The target is fatty acid-binding protein 10-A, liver basic-like, from Veneridae.

Target sequence: MDMNGKWKLVSAENIPEICDVLGTTAENKDLAIKLMSLGSNGTQYINIDGDNVSIIYNIPGKTIKIDTKMGQPVDMPFFDGRMLKCVFSVNGDNIVENQTGAFEAVNICFRQGSQLVLKMTAKGVTTTRVYDKE

Starting nanobody, numbered sequentially along the chain: QVQLAESGGGLVQPGGSLRLSCSASGGEYFILAMGWYRQAPGKQRELVASINMQGPVETNYADSVKGRFTISRDNVEKRVYLEMNNLKPEDTAVYYCNADLLLREYWGQGTQVTVSS

The two are predicted to dock like this:
Amino acid sequence: MDMNGKWKLVSAENIPEICDVLGTTAENKDLAIKLMSLGSNGTQYINIDGDNVSIIYNIPGKTIKIDTKMGQPVDMPFFDGRMLKCVFSVNGDNIVENQTGAFEAVNICFRQGSQLVLKMTAKGVTTTRVYDKE
Amino acid sequence: QVQLAESGGGLVQPGGSLRLSCSASGGEYFILAMGWYRQAPGKQRELVASINMQGPVETNYADSVKGRFTISRDNVEKRVYLEMNNLKPEDTAVYYCNADLLLREYWGQGTQVTVSS
């Protein structure tokens, strides 16, 4: 499992639909879509060392730093600004992120060739974001 | 979406102390940072102190208040405090709480601090 490194977003699908089913307000929806889409030039640094999980998200004008452990709840924002409690775990070759709080969702992160794939599923809708290594 | 409530302002003599408090409410939003700005009559609003609300504590202070003011937080309660010591007449201003979120920032209504004999 080699998720470590700097990753740049290269593909994003079903973003408006996930915002709708998650109840993103009209005021925040356009901004959230921009942050989740290719135009954001979003990057993330991932460093997993044993049970230690460190992630740095860079988006325009903001940096979000997450330090946690597998199995330990941590506060994280969804792109519309709402707070989630997230628990990271390993399932086979996947990193699984269980999200609760503002809504319930499951993120599955895995390698596909040279790329990193993140699938977020909530209320029957799945978004897919794909990242290239920098 | 987020409401900020300040308290703790007032009239104090030079050399005195005050403690400002600010709480954030109005939803389940992730707050990146909170802080205090001030505006004296005829002047522009200026940063006084800021603190991140997640992870290890990181603070920032205006040079004019370093060593006299201390910002602290309760990130569970979404609250920040400004301990103001050795107050000077030039610290007289309306003090505004600020919260910096992912999509936008929010401001409190302000609390007056007056340092006068």

All structures and effects on binding are computed predictions, not measurements.

The first step is E28->V + L32->P, in the binder's CDR1. E28 forms a backbone hydrogen bond with target M83, and L32 rests against target I64. Were the binder to take on this pair, the predicted result would be a large loss of binding. No reliable pose emerges, so the starting design remains the running best. Proline may distort the loop.

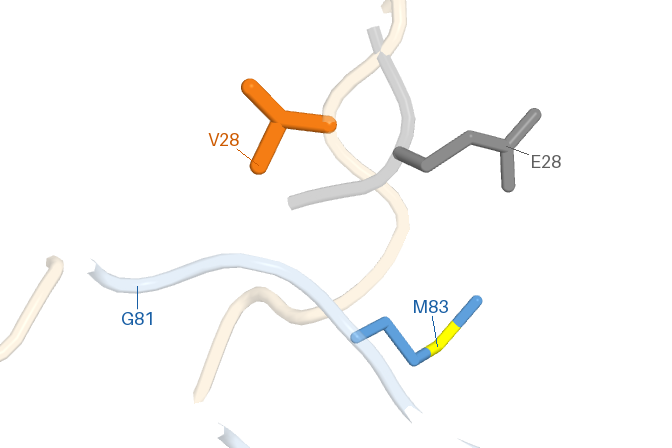
E28->V, overlaid on the earlier pose near target G81 and M83, with the old side chain gray, the new one orange and target residues blue. The close-ups each come from a single predicted structure, whose polar contacts are dashed; the description keeps to bonds found in a majority of the models.

Consider E28->F + Y29->L + R104->Y. Beside E28, Y29 lies against target G81 and R82, while R104 in CDR3 forms a salt bridge with target E27 and a hydrogen bond with target N28. The combination is predicted to hurt binding badly. The binder's placement becomes uncertain, perhaps partly because tyrosine cannot supply arginine's positive charge.

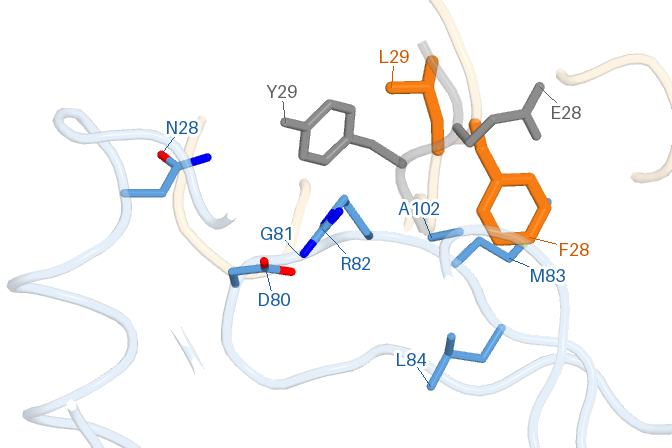
E28->F + Y29->L, overlaid on the earlier pose near target G81, R82 and M83.

Next comes F30->D + L101->P + L103->A. F30 covers target D75, M76, P77 and M83, the backbone of L101 bonds to target K62, and L103 meets target N28, L31, L35 and D80. With the running best as the baseline, these replacements sharply lower predicted affinity. No dependable pose remains. Aspartate and alanine plausibly give up too much nonpolar surface, and proline constrains the backbone.

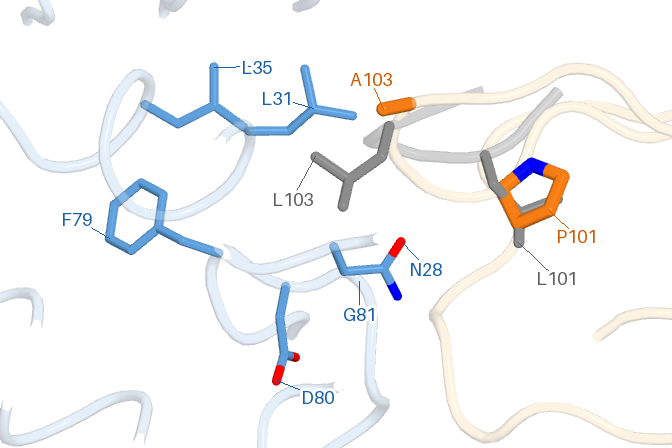
L103->A + L101->P, overlaid on the earlier pose near target L31, L35 and F79.

Y29->W + L32->W + L102->F enlarges the residues facing target G81 and R82, target I64, and target L35, F79 and G81, respectively. This variant probably binds far less strongly. Its contacts are uncertain, though the added bulk may crowd the interface.

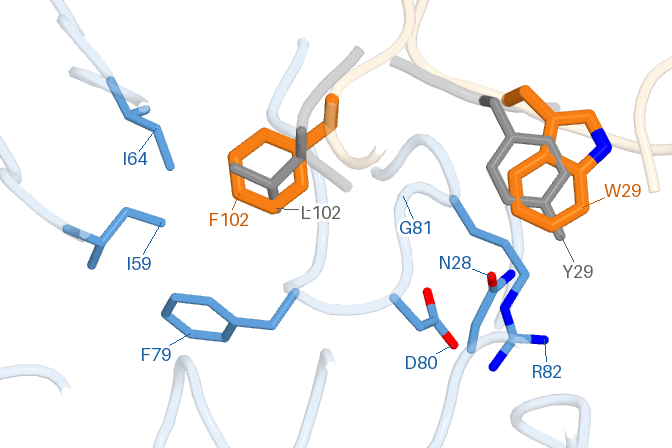
L102->F + Y29->W, with target I59, F79, G81 and R82.

D100->A + L101->Q + L103->M alters CDR3, where D100 forms a salt bridge with target K62, L101 bonds to the same lysine, and L103 leans on the target's helical surface. The variant is thought to leave the binder much less able to bind. It finds no convincing position, and the missing negative charge is one possible cause.

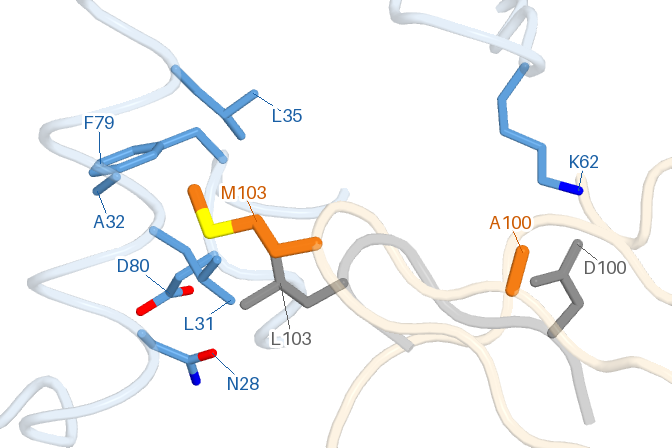
L103->M + D100->A, with target L31, L35 and K62.

L32->Q + L102->F replaces the leucine against target I64 and the one against target L35, F79 and G81. Here predicted binding plainly falls. Q32 hydrogen-bonds to the backbone of target T63, while F102 additionally reaches target I59, K62, I64 and P77. A broader footprint need not be better: losing the nonpolar contact at 32 may outweigh it, or the ring may fit awkwardly.

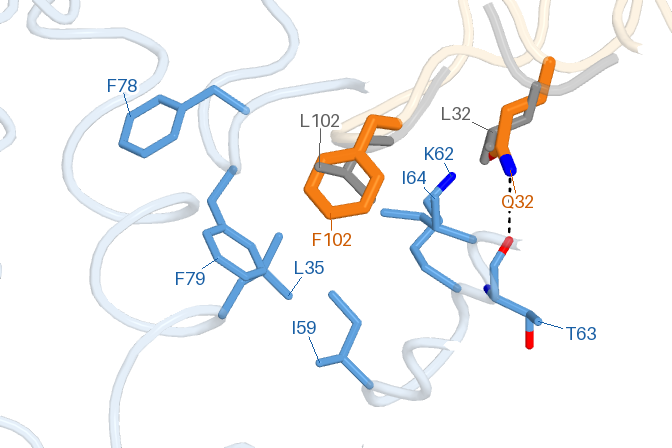
L102->F + L32->Q, with target I59, K62, T63 and I64.

L101->I + L102->N changes the backbone partner of target K62 and its neighbor, which sits on target L35 and F79. Were the binder to adopt both, a large loss of binding would be expected. The pose is unresolved. Polar asparagine probably suits these hydrophobic surroundings poorly.

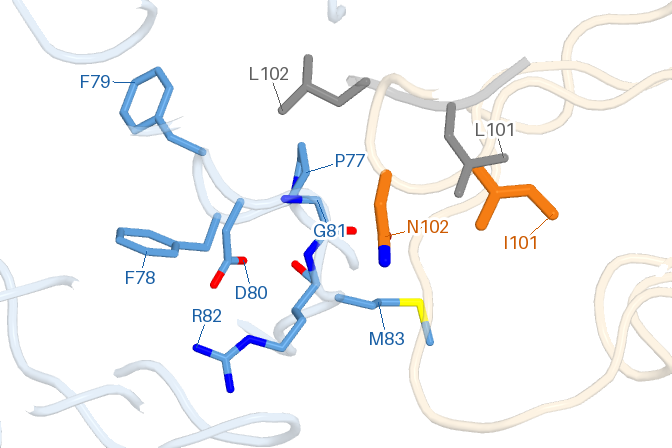
L102->N + L101->I, overlaid on the earlier pose near target F78, F79 and G81.

Take Y29->I + L102->W + L103->F, which replaces the ring against target G81 and R82 and the adjacent leucines that share target L35. This is predicted to weaken binding greatly. No pose can be trusted, so either crowding in CDR3 or the loss of the tyrosine could be responsible.

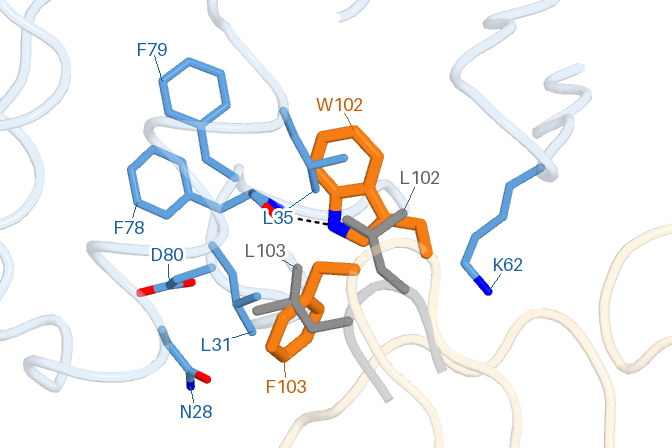
L102->W + L103->F, with target L31, L35 and F79.

D100->L + L103->F + R104->Y involves the salt bridges to target K62 and E27, plus the contact with target L31 and L35. Relative to the running best, computed affinity drops steeply. The binder has no well-defined placement, plausibly because neither charge pair can form.

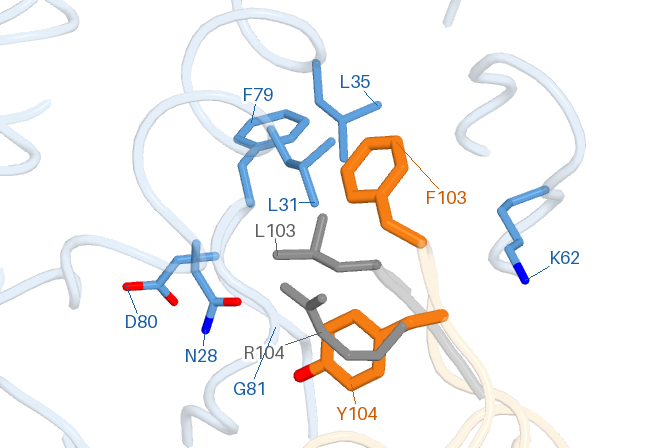
L103->F + R104->Y, overlaid on the earlier pose near target N28, L31 and L35.

E28->V + F30->W + D100->Y changes the residues whose backbones bond to target M83 and G81, along with the partner of target K62. The variant probably binds much more weakly. Its pose is unclear; the lost salt bridge and the larger ring at 30 are both possible reasons.

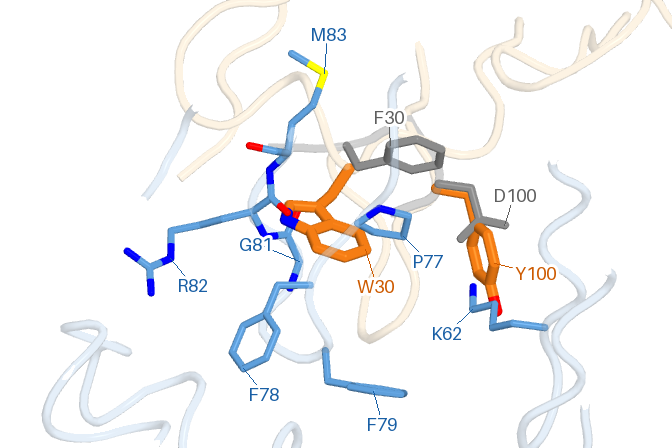
F30->W + D100->Y, overlaid on the earlier pose near target K62, P77 and M83.

L101->V + L102->D + L103->M replaces the run of leucines spanning target K62, F79, L35 and L31. This is thought to leave the binder far less able to bind. No credible pose forms, and burying aspartate beside target F79 would probably be costly. The starting design is still the running best.

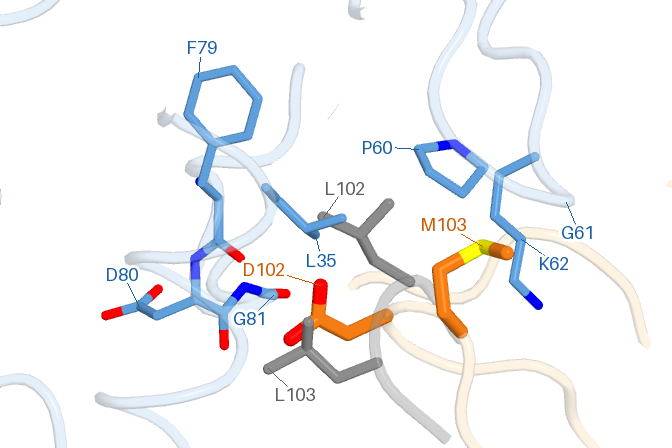
L102->D + L103->M, overlaid on the earlier pose near target L35, F79 and D80.

Q54->Y + P56->A lies in CDR2, where Q54 only grazes target D75 and P56 makes no lasting contact. Here predicted binding rises greatly, and the variant becomes the running best. Y54 settles against target I64 and hydrogen-bonds to the backbone of target K65, while A56 stays clear of the target. The ring probably adds an anchor on this strand, although removing proline may also help by freeing the loop.

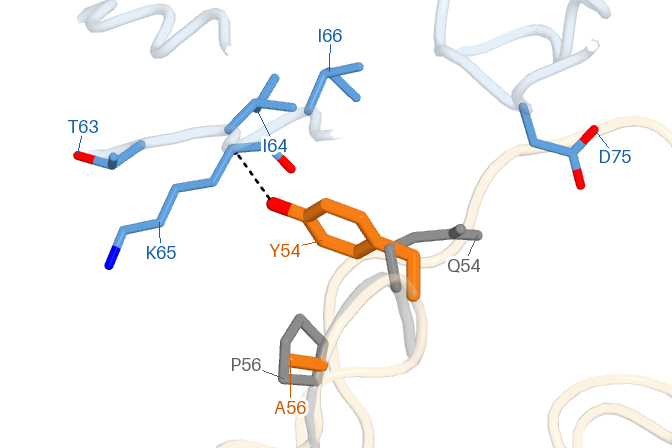
Q54->Y + P56->A, with target I64, K65 and D75.

F30->Y + Y54->H + L103->Y touches all three CDRs: the ring over target M76 and P77, the new anchor on target I64 and K65, and the leucine against target N28, L31, L35 and D80. Were the binder to take these on, the predicted result would be a clear improvement. They are carried forward with A56.

Y30 keeps the phenylalanine's contacts. H54 switches to target D75, touching it and forming a hydrogen bond. Y103 leaves target N28 but reaches target F79 and bonds to its backbone, while binder L102 loses target L35. The new hydrogen bonds may explain the gain, though no replacement can be credited alone.

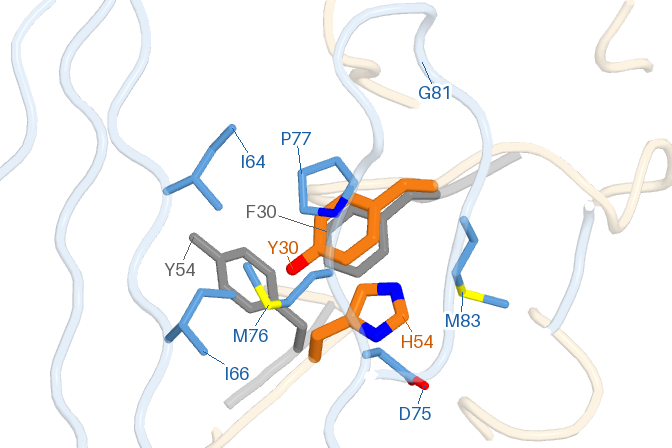
F30->Y + Y54->H, with target D75, M76, P77 and M83.

Now consider E28->L + Y29->S. In the running best both residues touch target R82, with E28 also bonded to target M83 and Y29 against target G81. The pair is predicted to hurt binding severely and is dropped. L28 keeps the backbone bond, but S29 only brushes target G81 and M83, and neither holds target R82. In CDR3, L102 shifts from target G81 to I64, and Y103 no longer rests on target F79. Losing the ring, or the acid near the arginine, may loosen both loops.

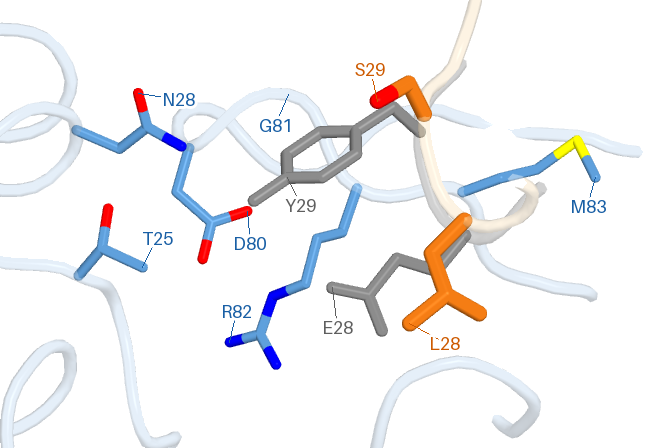
Y29->S + E28->L, with target G81, R82 and M83.

L32->I + D100->A concerns target K62, which L32 now touches alongside target I64, and with which D100 pairs. Against the running best, modelled affinity falls sharply. I32 retains only target I64, and A100 makes no sustained contact. L102 gains target Y57, but L101 loses its bond to target K62 and H54 leaves target D75. The salt bridge may help position the surrounding loops, although the isoleucine could share the blame.

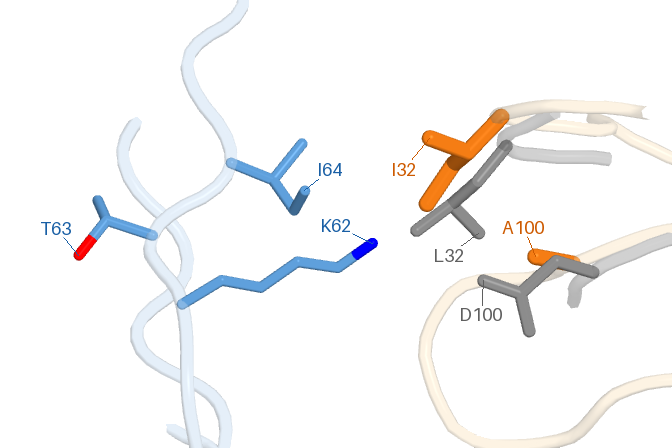
L32->I + D100->A, with target K62, T63 and I64.

L32->F + Y103->F replaces the leucine on target K62 and I64 and the tyrosine bonded to target F79. The variant probably binds about as strongly, and the running best stands. F32 keeps the same partners. F103 gives up target F79 and picks up target N28, while L102 trades target I59 for L35 and R104 nestles against target E27. The tyrosine's hydrogen bond seems dispensable here, unless these changes compensate for it.

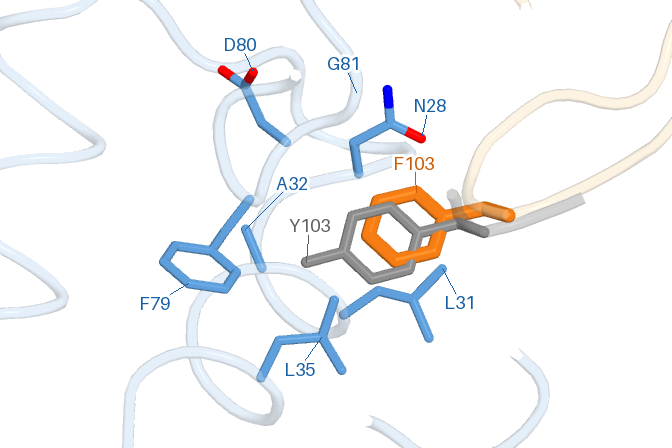
Y103->F, with target N28, L31, L35 and F79.

The best design overall carries F30->Y + Q54->H + P56->A + L103->Y. It has a confidently modelled interface and is predicted to bind far better than the start.

Final sequence: QVQLAESGGGLVQPGGSLRLSCSASGGEYYILAMGWYRQAPGKQRELVASINMHGAVETNYADSVKGRFTISRDNVEKRVYLEMNNLKPEDTAVYYCNADLLYREYWGQGTQVTVSS

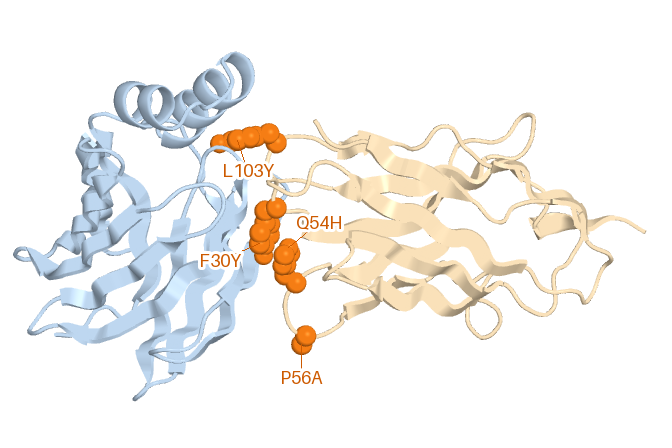
The final complex, with the target pale blue, the binder pale orange and the side chains that differ from the start as orange spheres.

For this target, the predictions favor a CDR1 that makes backbone bonds to target G81 and M83, with E28 and Y29 against target R82, an aromatic ring at 30 over target M76 and P77, and leucine or phenylalanine at 32 on target I64. In CDR2, they favor a hydrogen-bonding ring at 54, such as histidine facing target D75, accompanied by alanine at 56.

In CDR3, they favor D100 and R104 opposite target K62 and E27, the backbone of L101 bonded to target K62, leucine at 102 against target F79, and tyrosine or phenylalanine at 103 against target L31 and L35. They disfavor removing either salt bridge, shrinking Y29, putting proline at 32 or 101, and making 102 polar or bulkier. Because every step combines replacements, these preferences are inferences about individual positions.